Substitutions in an antibody Fv against a Synechococcales DUF6883 domain-containing protein

Target sequence: MYLQNAIIEPRKLGGYLLDLDHPQGMGKCIYLMRAGFRPEEPEVLEQAILRLVASVEAVYDGEDSGRFFYSVTGPIYGPLNVVGAKTIWEMNNDEPRLYDFRFVTLKPRQRWK

Starting Fv: VH: QVQLQESGPGLVAPSQSLSITCTVSGFPLKNFPVNWVRQPPGKGLEWLGMIDYDDTELYNSALKSRLSISKDNSKSQVFLKMNSLHTDDTARYYCARMYDEAFDYWGQGTTLTVSS VL: DIVLTQSPASLSASVGETVTITCRASGNVRDKLAWYQQKQGKSPQLLVYYATNLADGVPSRFSGSGSGTQYSLKINSLQPEDFGSYYCQHSQTLPYTFGGGTKLEIK

Co-folded model of the target and the binder:
């Protein structure tokens, strides 16, 4: 299954993945900057992650308390280099809903398949 | 569904060590950070530290020299160890899951009393 | 360390009233602020995360607002089950810290 209508909240880009001061995100920011992603241009990272979601089928990655998770693993194409990542997505069950999946986190993958 | 439950010794003498176990169910530890928070009787909440999905450990610097957090993903358990206990360490100790930068599920807590 | 100062420390209000609790941070927490409710003898429960987002199952009479160093929790049309203590907490930098709490009593 390919994830449809997936969104990334802006706070996940500038306030987490591209935030060198985030206690849990700093290592991810350093990793993504090696691919050429920059805090000043969060939209470049956004489009690279959404490109991955459009090109690789999602895998069911569990549930908890009515939340359902999916992962999409593969290459993230940056301006300078390609890096591997496992991206985690939560299904939206709201009614009415404006999106079907939202970004949760990214786990660096030095090697991917 | 998601549950966390702390178990500990209840009463410990000063200068001894504390070991508390957080047992989780309804989610895999390998995917979520777990935090430790304490609350002295009648007082507010103090963050102690966390262990992340990749085993990265973060600590409150005020307590770091006395704290150790570890986990066993296969047993769904997180461990808090604290050395050189004082009577000021008397508190209710909680483990809590972190999701989306907040603590969305908490255990019931276990009370530690440090007394002679 | 970022210090969170809650106001008021205690509050009495009647059912049906609207109350507001404030949380002031000693440094910019960039909306990485959560609110918890703790009823007597119970563990905290998440109400609001990222300053304005309601946690699942939290009644819509609760709302969070603010930015930078100033944040608020508002409870519209207060209900008997809303009594207890309320804490703000930030996750901007280490250590994560909590506010001193606000005790809400229903008249």
């Amino acid at each position: 299954m390919y994830l449809q209508n997936a969104i990334i909240e802006p706070r996940k880009l500038g306030g987490y993945l591209l935030d060198l001061d985030h206690p849990q995100g700093m290592g991810k920011c350093i990793y993504l900057m090696r691919a050429g992603f920059r805090p000043e241009e969060p939209e470049v990272l956004e489009q690279a992650i959404l490109r991955l979601v459009a090109s690789v089928e999602a895998v069911y990655d569990g549930e908890d308390s009515g939340r359902f998770f999916y992962s999409v693993t593969g290459p993230i194409y940056g301006p300078l280099n390609v890096v591997g990542a496992k991206t985690i997505w939560e299904m939206n069950n709201d009614e009415p809903r404006l999106y079907d999946f939202r970004f949760v986190t990214l786990k660096p993958r030095q090697r991917w398949k | 569904q998601v549950q966390l439950q702390e178990s500990g010794p209840g009463l410990v003498a000063p200068s001894q060590s504390l070991s508390i176990t957080c047992t989780v169910s309804g989610f895999p530890l390998k995917n979520f950070p777990v935090n430790w928070v304490r609350q002295p009787p009648g007082k507010g909440l103090e963050w102690l530290g966390m262990i992340d999905y990749d085993d990265t450990e973060l600590y409150n610097s005020a307590l770091k020299s006395r704290l150790s957090i570890s986990k066993d993903n296969s047993k769904s358990q997180v461990f808090l160890k604290m050395n050189s206990l004082h009577t000021d360490d008397t508190a209710r100790y909680y483990c809590a899951r972190m999701y989306d930068e907040a603590f969305d599920y908490w255990g019931q807590g276990t009370t530690l009393t440090v007394s002679s | 360390d970022i210090v969170l100062t809650q106001s008021p420390a205690s509050l009495s209000a009647s059912v049906g009233e609207t109350v507001t609790i404030t949380c002031r941070a000693s440094g910019n927490v960039r909306d990485k602020l959560a609110w918890y409710q703790q009823k007597q003898g119970k563990s905290p429960q998440l109400l609001v995360y990222y300053a304005t987002n309601l946690a699942d199952g939290v009644p819509s009479r609760f709302s969070g607002s603010g930015s930078g160093t100033q944040y608020s929790l508002k409870i519209n049309s207060l209900q008997p089950e809303d009594f207890g203590s309320y804490y703000c907490q930030h996750s901007q930098t280490l250590p994560y810290t909590f506010g001193g709490g606000t005790k809400l009593e229903i008249k």

The site spanned the target's helical residues Arg11, Lys12 and Lys28, a loop from Asp19 to Gln24, and a strand face carrying Arg67, Phe69, Glu90, Arg102 and Lys107. Binder residues are marked HC (heavy chain) or LC (light chain) and numbered sequentially along each chain; unmarked residues are the target's. All structures were modeled, and every binding outcome is a prediction from those models, not a measurement.

The first candidate changed HC Lys30 to Asp and HC Tyr99 to Lys. The old lysine grazed Lys107, while the tyrosine packed against Arg67, Phe69 and Val104 and hydrogen-bonded to Glu90. Introducing the pair decreased predicted affinity. HC Asp30 made a backbone hydrogen bond to Lys107, and HC Lys99 formed a salt bridge with Glu90 but sat near Arg102. Lost aromatic packing may have outweighed these gains.

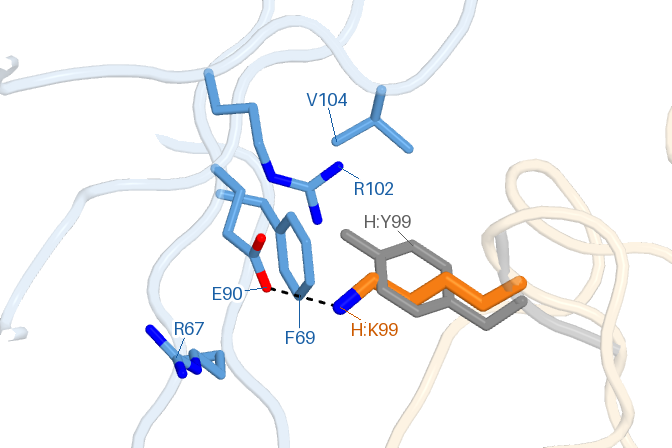
HC Tyr99 to Lys near Phe69, Glu90 and Arg102, with the old side chain gray, the new one orange and target residues blue. The close-ups each come from a single predicted structure, whose polar contacts are dashed; only those that persist from model to model count as bonds in the text.

Next came HC Glu101 to Asp in CDR-H3, where the glutamate both hydrogen-bonded to and packed against His22. The call was that predicted binding fell sharply. Aspartate kept the hydrogen bond but lost the packing, suggesting that its reach was too short in this setting.

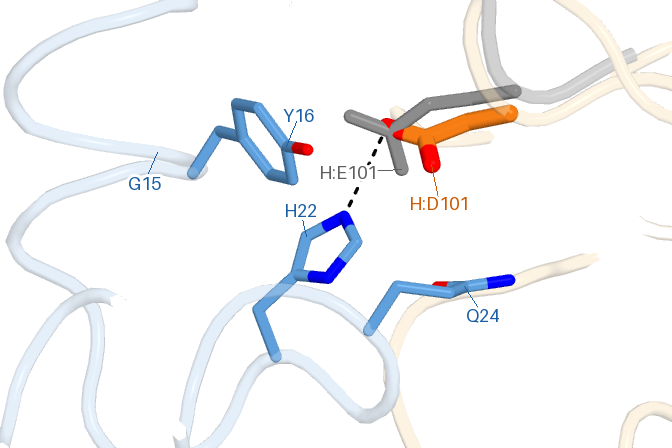
HC Glu101 to Asp near His22 and Gln24.

HC Tyr105 to Trp was paired with LC Gln92 to Phe. The tyrosine hydrogen-bonded to Ser65, and the glutamine brushed Asp21 and Pro23. The pair appeared to impair modeled binding. Neither new ring found much to pack against, and the salt bridge from LC Arg30 to Asp19 disappeared.

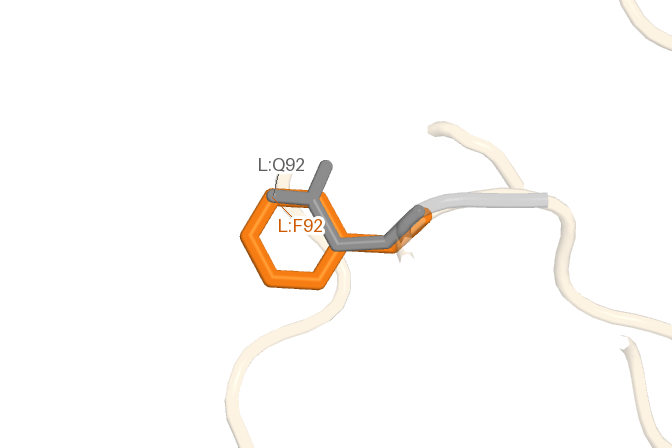
LC Gln92 to Phe, with no target residue close enough to be drawn.

Another candidate combined HC Lys30 to Asp, HC Glu101 to Asp and LC Lys32 to Arg. The old residues respectively grazed Lys107, held His22, and bound Asp19 and the Gly15 backbone. Predicted recognition was poorer than in the running best, still the starting design. HC Asp101 again lost its packing on His22. LC Arg32 kept the lysine's contacts and leaned on His22, perhaps partly compensating.

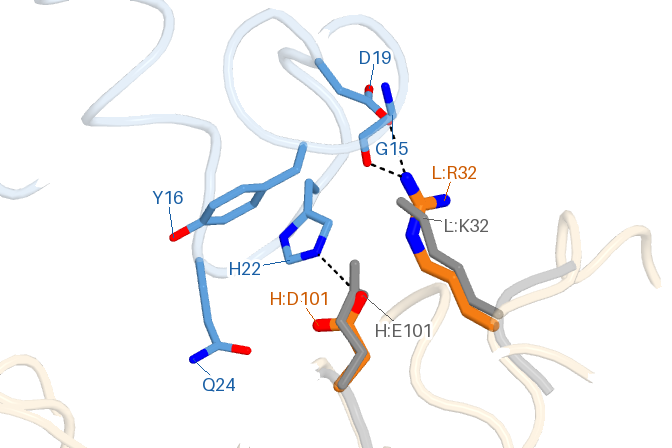
LC Lys32 to Arg and HC Glu101 to Asp near Gly15, Asp19 and His22.

HC Lys30 to Asp was then joined by HC Tyr53 to Glu, replacing a light contact and a ring packed against Lys107. Introducing them increased predicted affinity, and this became the running best. HC Asp30 made its backbone bond to Lys107. HC Glu53 kept the packing, hydrogen-bonded to Thr105 and formed a salt bridge with Lys28, as HC Asp54 now did too. Acids plausibly suited this lysine-rich patch, though neither substitution was tested alone.

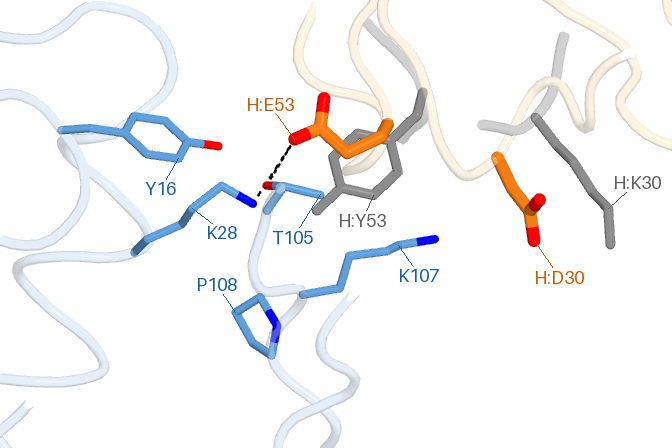
HC Tyr53 to Glu and HC Lys30 to Asp near Lys28, Thr105 and Lys107.

On that background came HC Glu101 to Asp, HC Asp104 to Asn and LC Tyr96 to Gln, whose old side chains bound His22, Arg67 and Gln24 respectively. The prediction put binding far down. HC Asp101 retained only its hydrogen bond, and neither amide held a steady contact, so the losses probably added up.

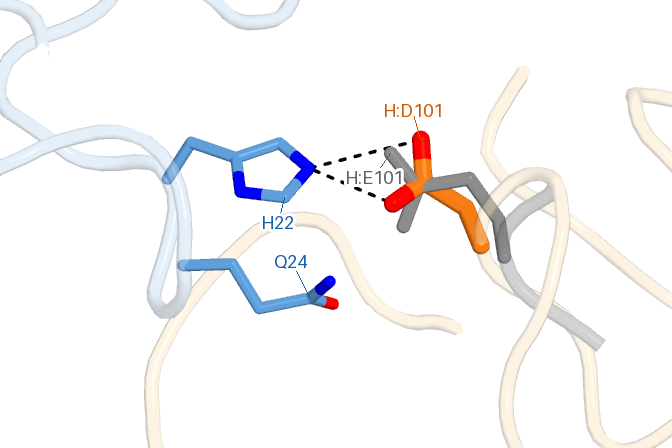
HC Glu101 to Asp beside His22 and Gln24.

The next candidate carried HC Asp54 to Arg, LC Asp56 to Ser and LC Thr93 to Ala. The aspartates formed salt bridges with Lys28 and Arg67, and the threonine skimmed Pro23. The set appeared to weaken modeled binding. Both bridges went, and HC Arg54 only grazed Gly27 and Lys28, consistent with those basic target residues preferring acidic partners.

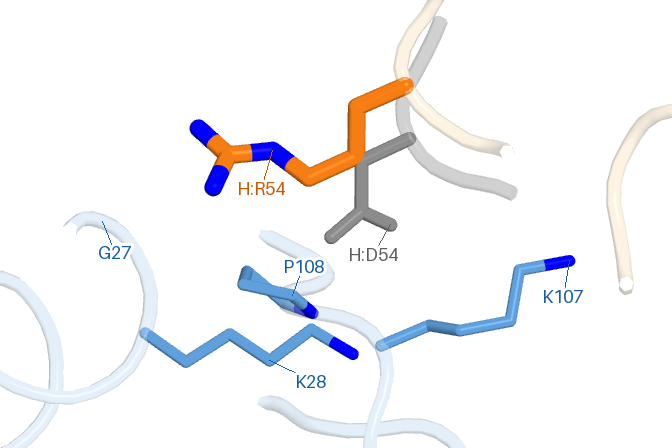
HC Asp54 to Arg near Gly27 and Lys28.

HC Asn31 to Ala, LC Gln92 to Arg and LC Leu94 to Met were tried together. The asparagine hydrogen-bonded to Asp61, the glutamine brushed Asp21 and Pro23, and the leucine rested on Pro23. Predicted recognition fell below that of the running best. LC Arg92 gained salt bridges to Asp19 and Asp21, LC Met94 stayed on Pro23, and HC Ala31 packed against Ile88. However, HC Asp30 now sat near Asp61 and HC Arg97 lost its bridge to Asp64, which may have outweighed the gains.

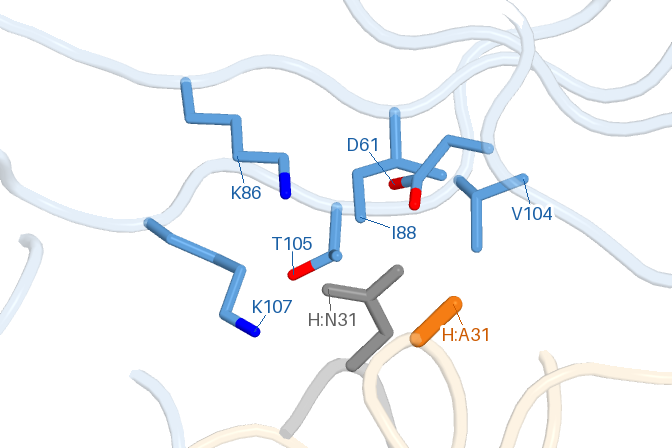
HC Asn31 to Ala near Asp61, Lys86 and Ile88.

HC Tyr105 to Thr, tested alone, replaced the hydrogen-bond partner of Ser65. Introducing it left predicted affinity about unchanged, and it was not kept. Threonine made no steady contact, so that bond probably contributed little.

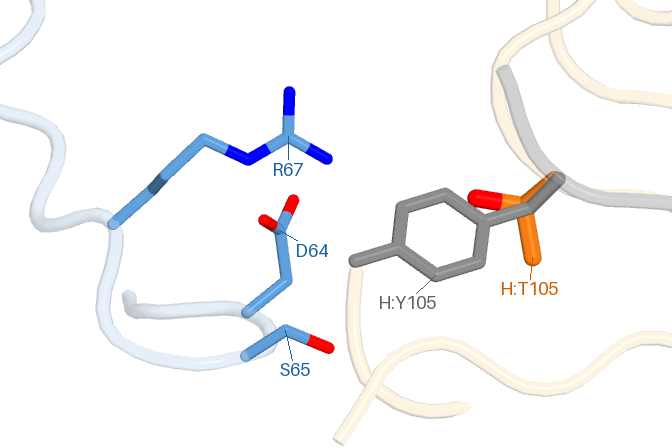
HC Tyr105 to Thr near Asp64, Ser65 and Arg67.

HC Glu53 to Arg came with HC Tyr105 to Phe. The glutamate engaged Lys28, Thr105 and Lys107, and the tyrosine bonded to Ser65. Here the call was that predicted binding went down. HC Arg53 put positive charge beside Lys28, and HC Asp54 lost its bridge there. HC Phe105 could not bond to Ser65, but that bond had seemed dispensable, making the charge reversal the likelier cause.

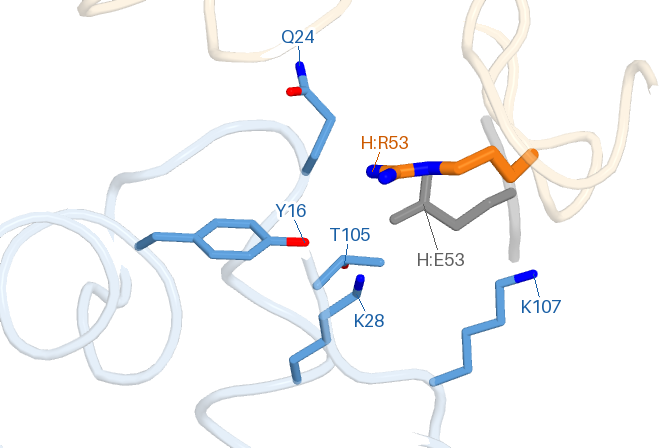
HC Glu53 to Arg near Lys28, Thr105 and Lys107.

HC Asp52 to Tyr enlarged a CDR-H2 residue that only brushed Gln24. It appeared to impair modeled binding severely. The tyrosine packed against Gln24 and hydrogen-bonded to the backbone of Pro23 and Gln24, but HC Glu53 lost Thr105 and HC Asp54 lost Lys28. The ring may have made its contacts by displacing more valuable neighbors.

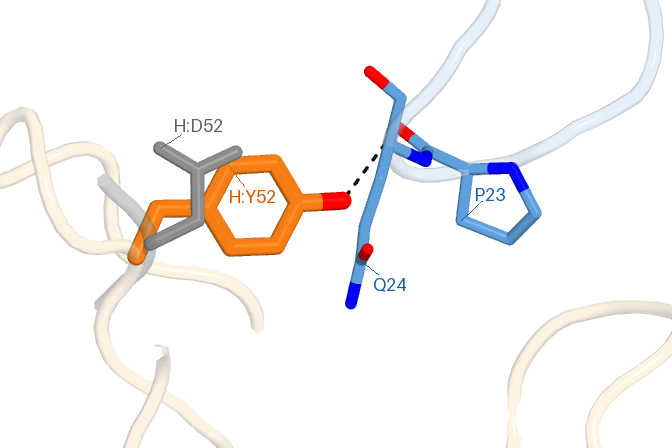
HC Asp52 to Tyr beside Pro23 and Gln24.

HC Tyr99 to Lys returned on its own. The tyrosine now packed against Arg67, Glu90 and Val104 and hydrogen-bonded to Glu90 and Arg102. Predicted recognition improved, making this the running best. The lysine laid its aliphatic stem on Phe69 and formed a salt bridge with Glu90, despite nearby Arg102. The first candidate had lacked both that packing and HC Glu53, so the benefit seemed to depend on context.

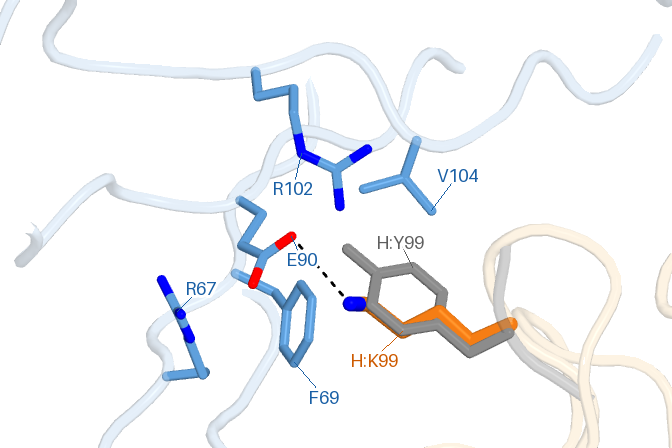
HC Tyr99 to Lys near Phe69, Glu90 and Arg102.

HC Phe32 to Tyr and HC Lys99 to Ile then altered two residues resting on Phe69, the lysine also pairing with Glu90. Introducing them greatly decreased predicted affinity. Both kept Phe69, with HC Tyr32 adding Ile88 and HC Ile99 adding Val104. The Glu90 bridge vanished, as did those from HC Asp100 to Arg102 and HC Asp30 to Arg109. Extra packing apparently could not replace the charge pairs.

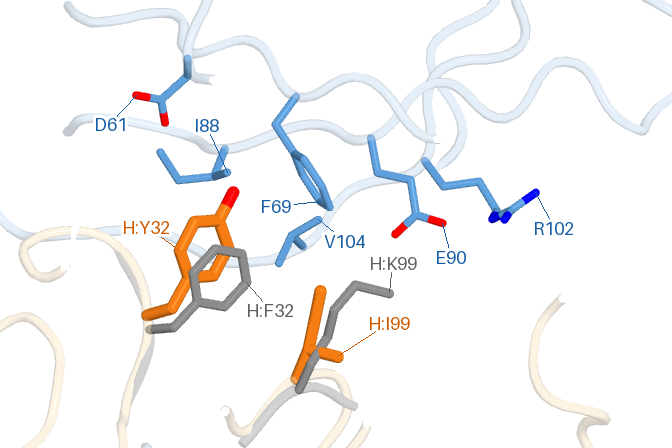
HC Lys99 to Ile and HC Phe32 to Tyr near Phe69, Ile88, Glu90 and Val104.

The following candidate combined HC Asp30 to Ser, HC Glu53 to Phe and HC Leu58 to Met. The aspartate bridged to Lys107 and Arg109, the glutamate engaged Lys28, Thr105 and Lys107, and the leucine lay on Pro23. Binding was predicted to drop steeply. HC Ser30 kept only the backbone bond, HC Phe53 packed against both lysines, and HC Met58 stayed on Pro23. Stripping the acids from this basic patch was the likely cost.

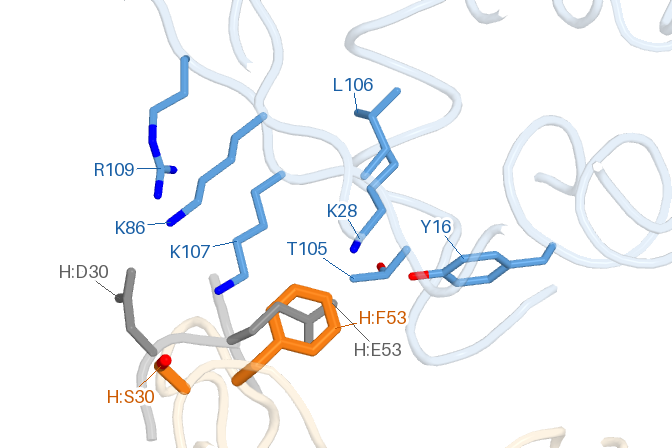
HC Glu53 to Phe and HC Asp30 to Ser near Lys28, Lys107 and Arg109.

HC Glu101 to Asp was retried alone, again shortening the partner of His22. It appeared to have essentially no effect on modeled binding and was not kept. This time aspartate preserved both the hydrogen bond and the packing, which may explain why it was tolerated.

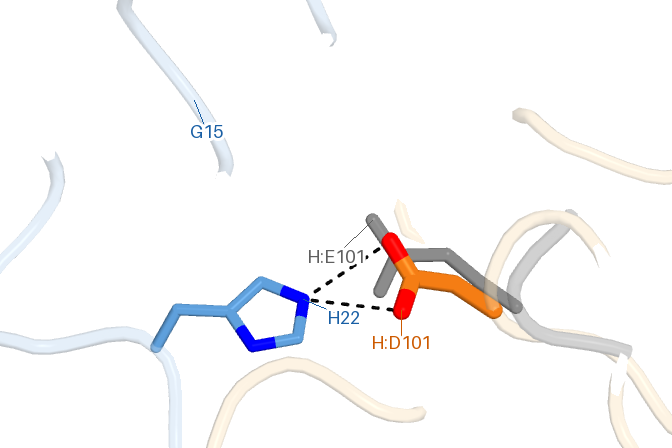
HC Glu101 to Asp near Gly15 and His22.

HC Pro33 to Gln accompanied HC Tyr105 to Thr. The proline grazed Gln24, and the tyrosine bonded to Ser65. Predicted recognition was far poorer than in the running best. HC Gln33 packed against Gln24 and HC Thr105 held no steady contact, while other binder contacts with Pro23, Lys86 and Arg109 were lost. Since the threonine had been neutral earlier, crowding by the glutamine was the likelier explanation.

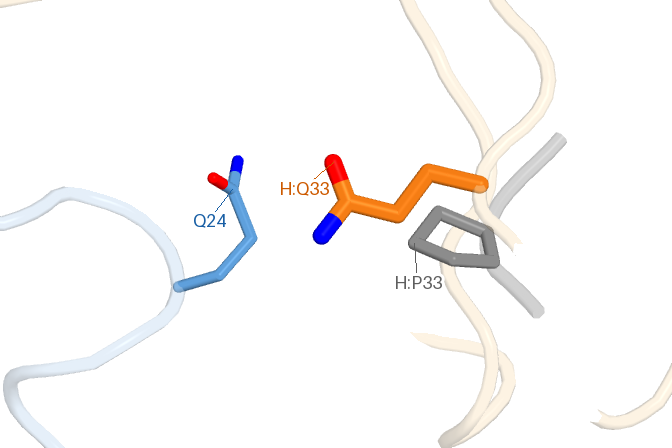
HC Pro33 to Gln beside Gln24.

Next were HC Met98 to Asn, HC Lys99 to Gln and LC Thr93 to Met. The methionine and threonine skimmed Gln24 and Pro23 respectively, while the lysine held Phe69 and Glu90. Introducing the three sharply decreased predicted affinity. HC Asn98 hydrogen-bonded to Gln24 and LC Met93 stayed marginal. HC Gln99 lost both the packing and the salt bridge, probably the main cost.

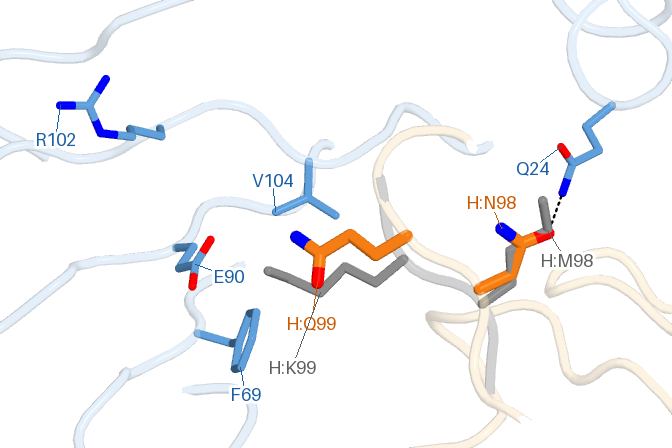
HC Lys99 to Gln and HC Met98 to Asn near Gln24, Phe69 and Glu90.

HC Pro33 to Gly, HC Met50 to Ile and HC Glu101 to Asp were then combined. The proline grazed Gln24, the methionine packed against it, and the glutamate held His22. The call was that predicted binding went up, and this became the running best. HC Gly33 and HC Ile50 largely withdrew from Gln24, HC Met98 packed there instead, and HC Asp101 kept both His22 contacts. HC Asp30 gained a bridge to Lys86, and LC Lys32 regained one to Asp19. Extra room around Gln24 may have let the loops settle, although no single substitution could be credited.

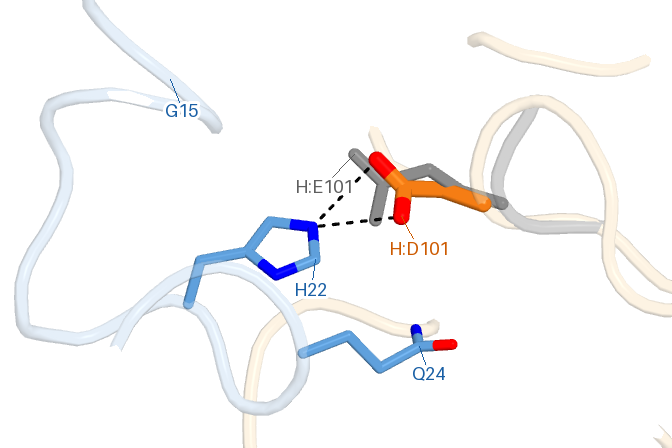
HC Glu101 to Asp near Gly15, His22 and Gln24.

That candidate was the best overall, with a confidently modeled interface and far better predicted binding than the start. It carried HC Asp30, HC Gly33, HC Ile50, HC Glu53, HC Lys99 and HC Asp101, with the light chain unchanged.

Final Fv: VH: QVQLQESGPGLVAPSQSLSITCTVSGFPLDNFGVNWVRQPPGKGLEWLGIIDEDDTELYNSALKSRLSISKDNSKSQVFLKMNSLHTDDTARYYCARMKDDAFDYWGQGTTLTVSS VL: DIVLTQSPASLSASVGETVTITCRASGNVRDKLAWYQQKQGKSPQLLVYYATNLADGVPSRFSGSGSGTQYSLKINSLQPEDFGSYYCQHSQTLPYTFGGGTKLEIK

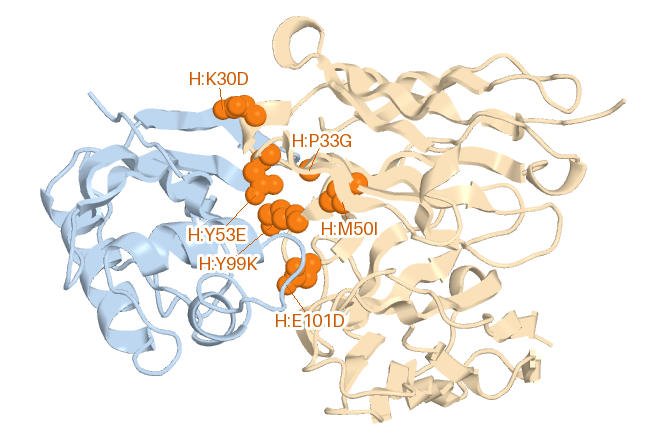
The final complex, with the target pale blue, the binder pale orange and side chains that differ from the start as orange spheres.

For this target, the predictions favor acids at HC 30, HC 53 and HC 54, facing Lys28, Lys86, Lys107 and Arg109. With those present, they favor lysine at HC 99, long enough to cover Phe69 and charged to pair with Glu90. HC 101 needs an acid that both bonds to and packs against His22, which aspartate managed only in later backgrounds. The best model also retained HC Asp100 against Lys12 and Arg102, HC Arg97 against Asp64, LC Lys32 against Asp19 and LC Asp56 against Arg67, while the bond from HC 105 to Ser65 seemed dispensable. The predictions disfavor positive charge facing Lys28, trading salt bridges for hydrophobic packing, and bulkier side chains at HC 33 or HC 52, where new contacts with Gln24 came with losses elsewhere.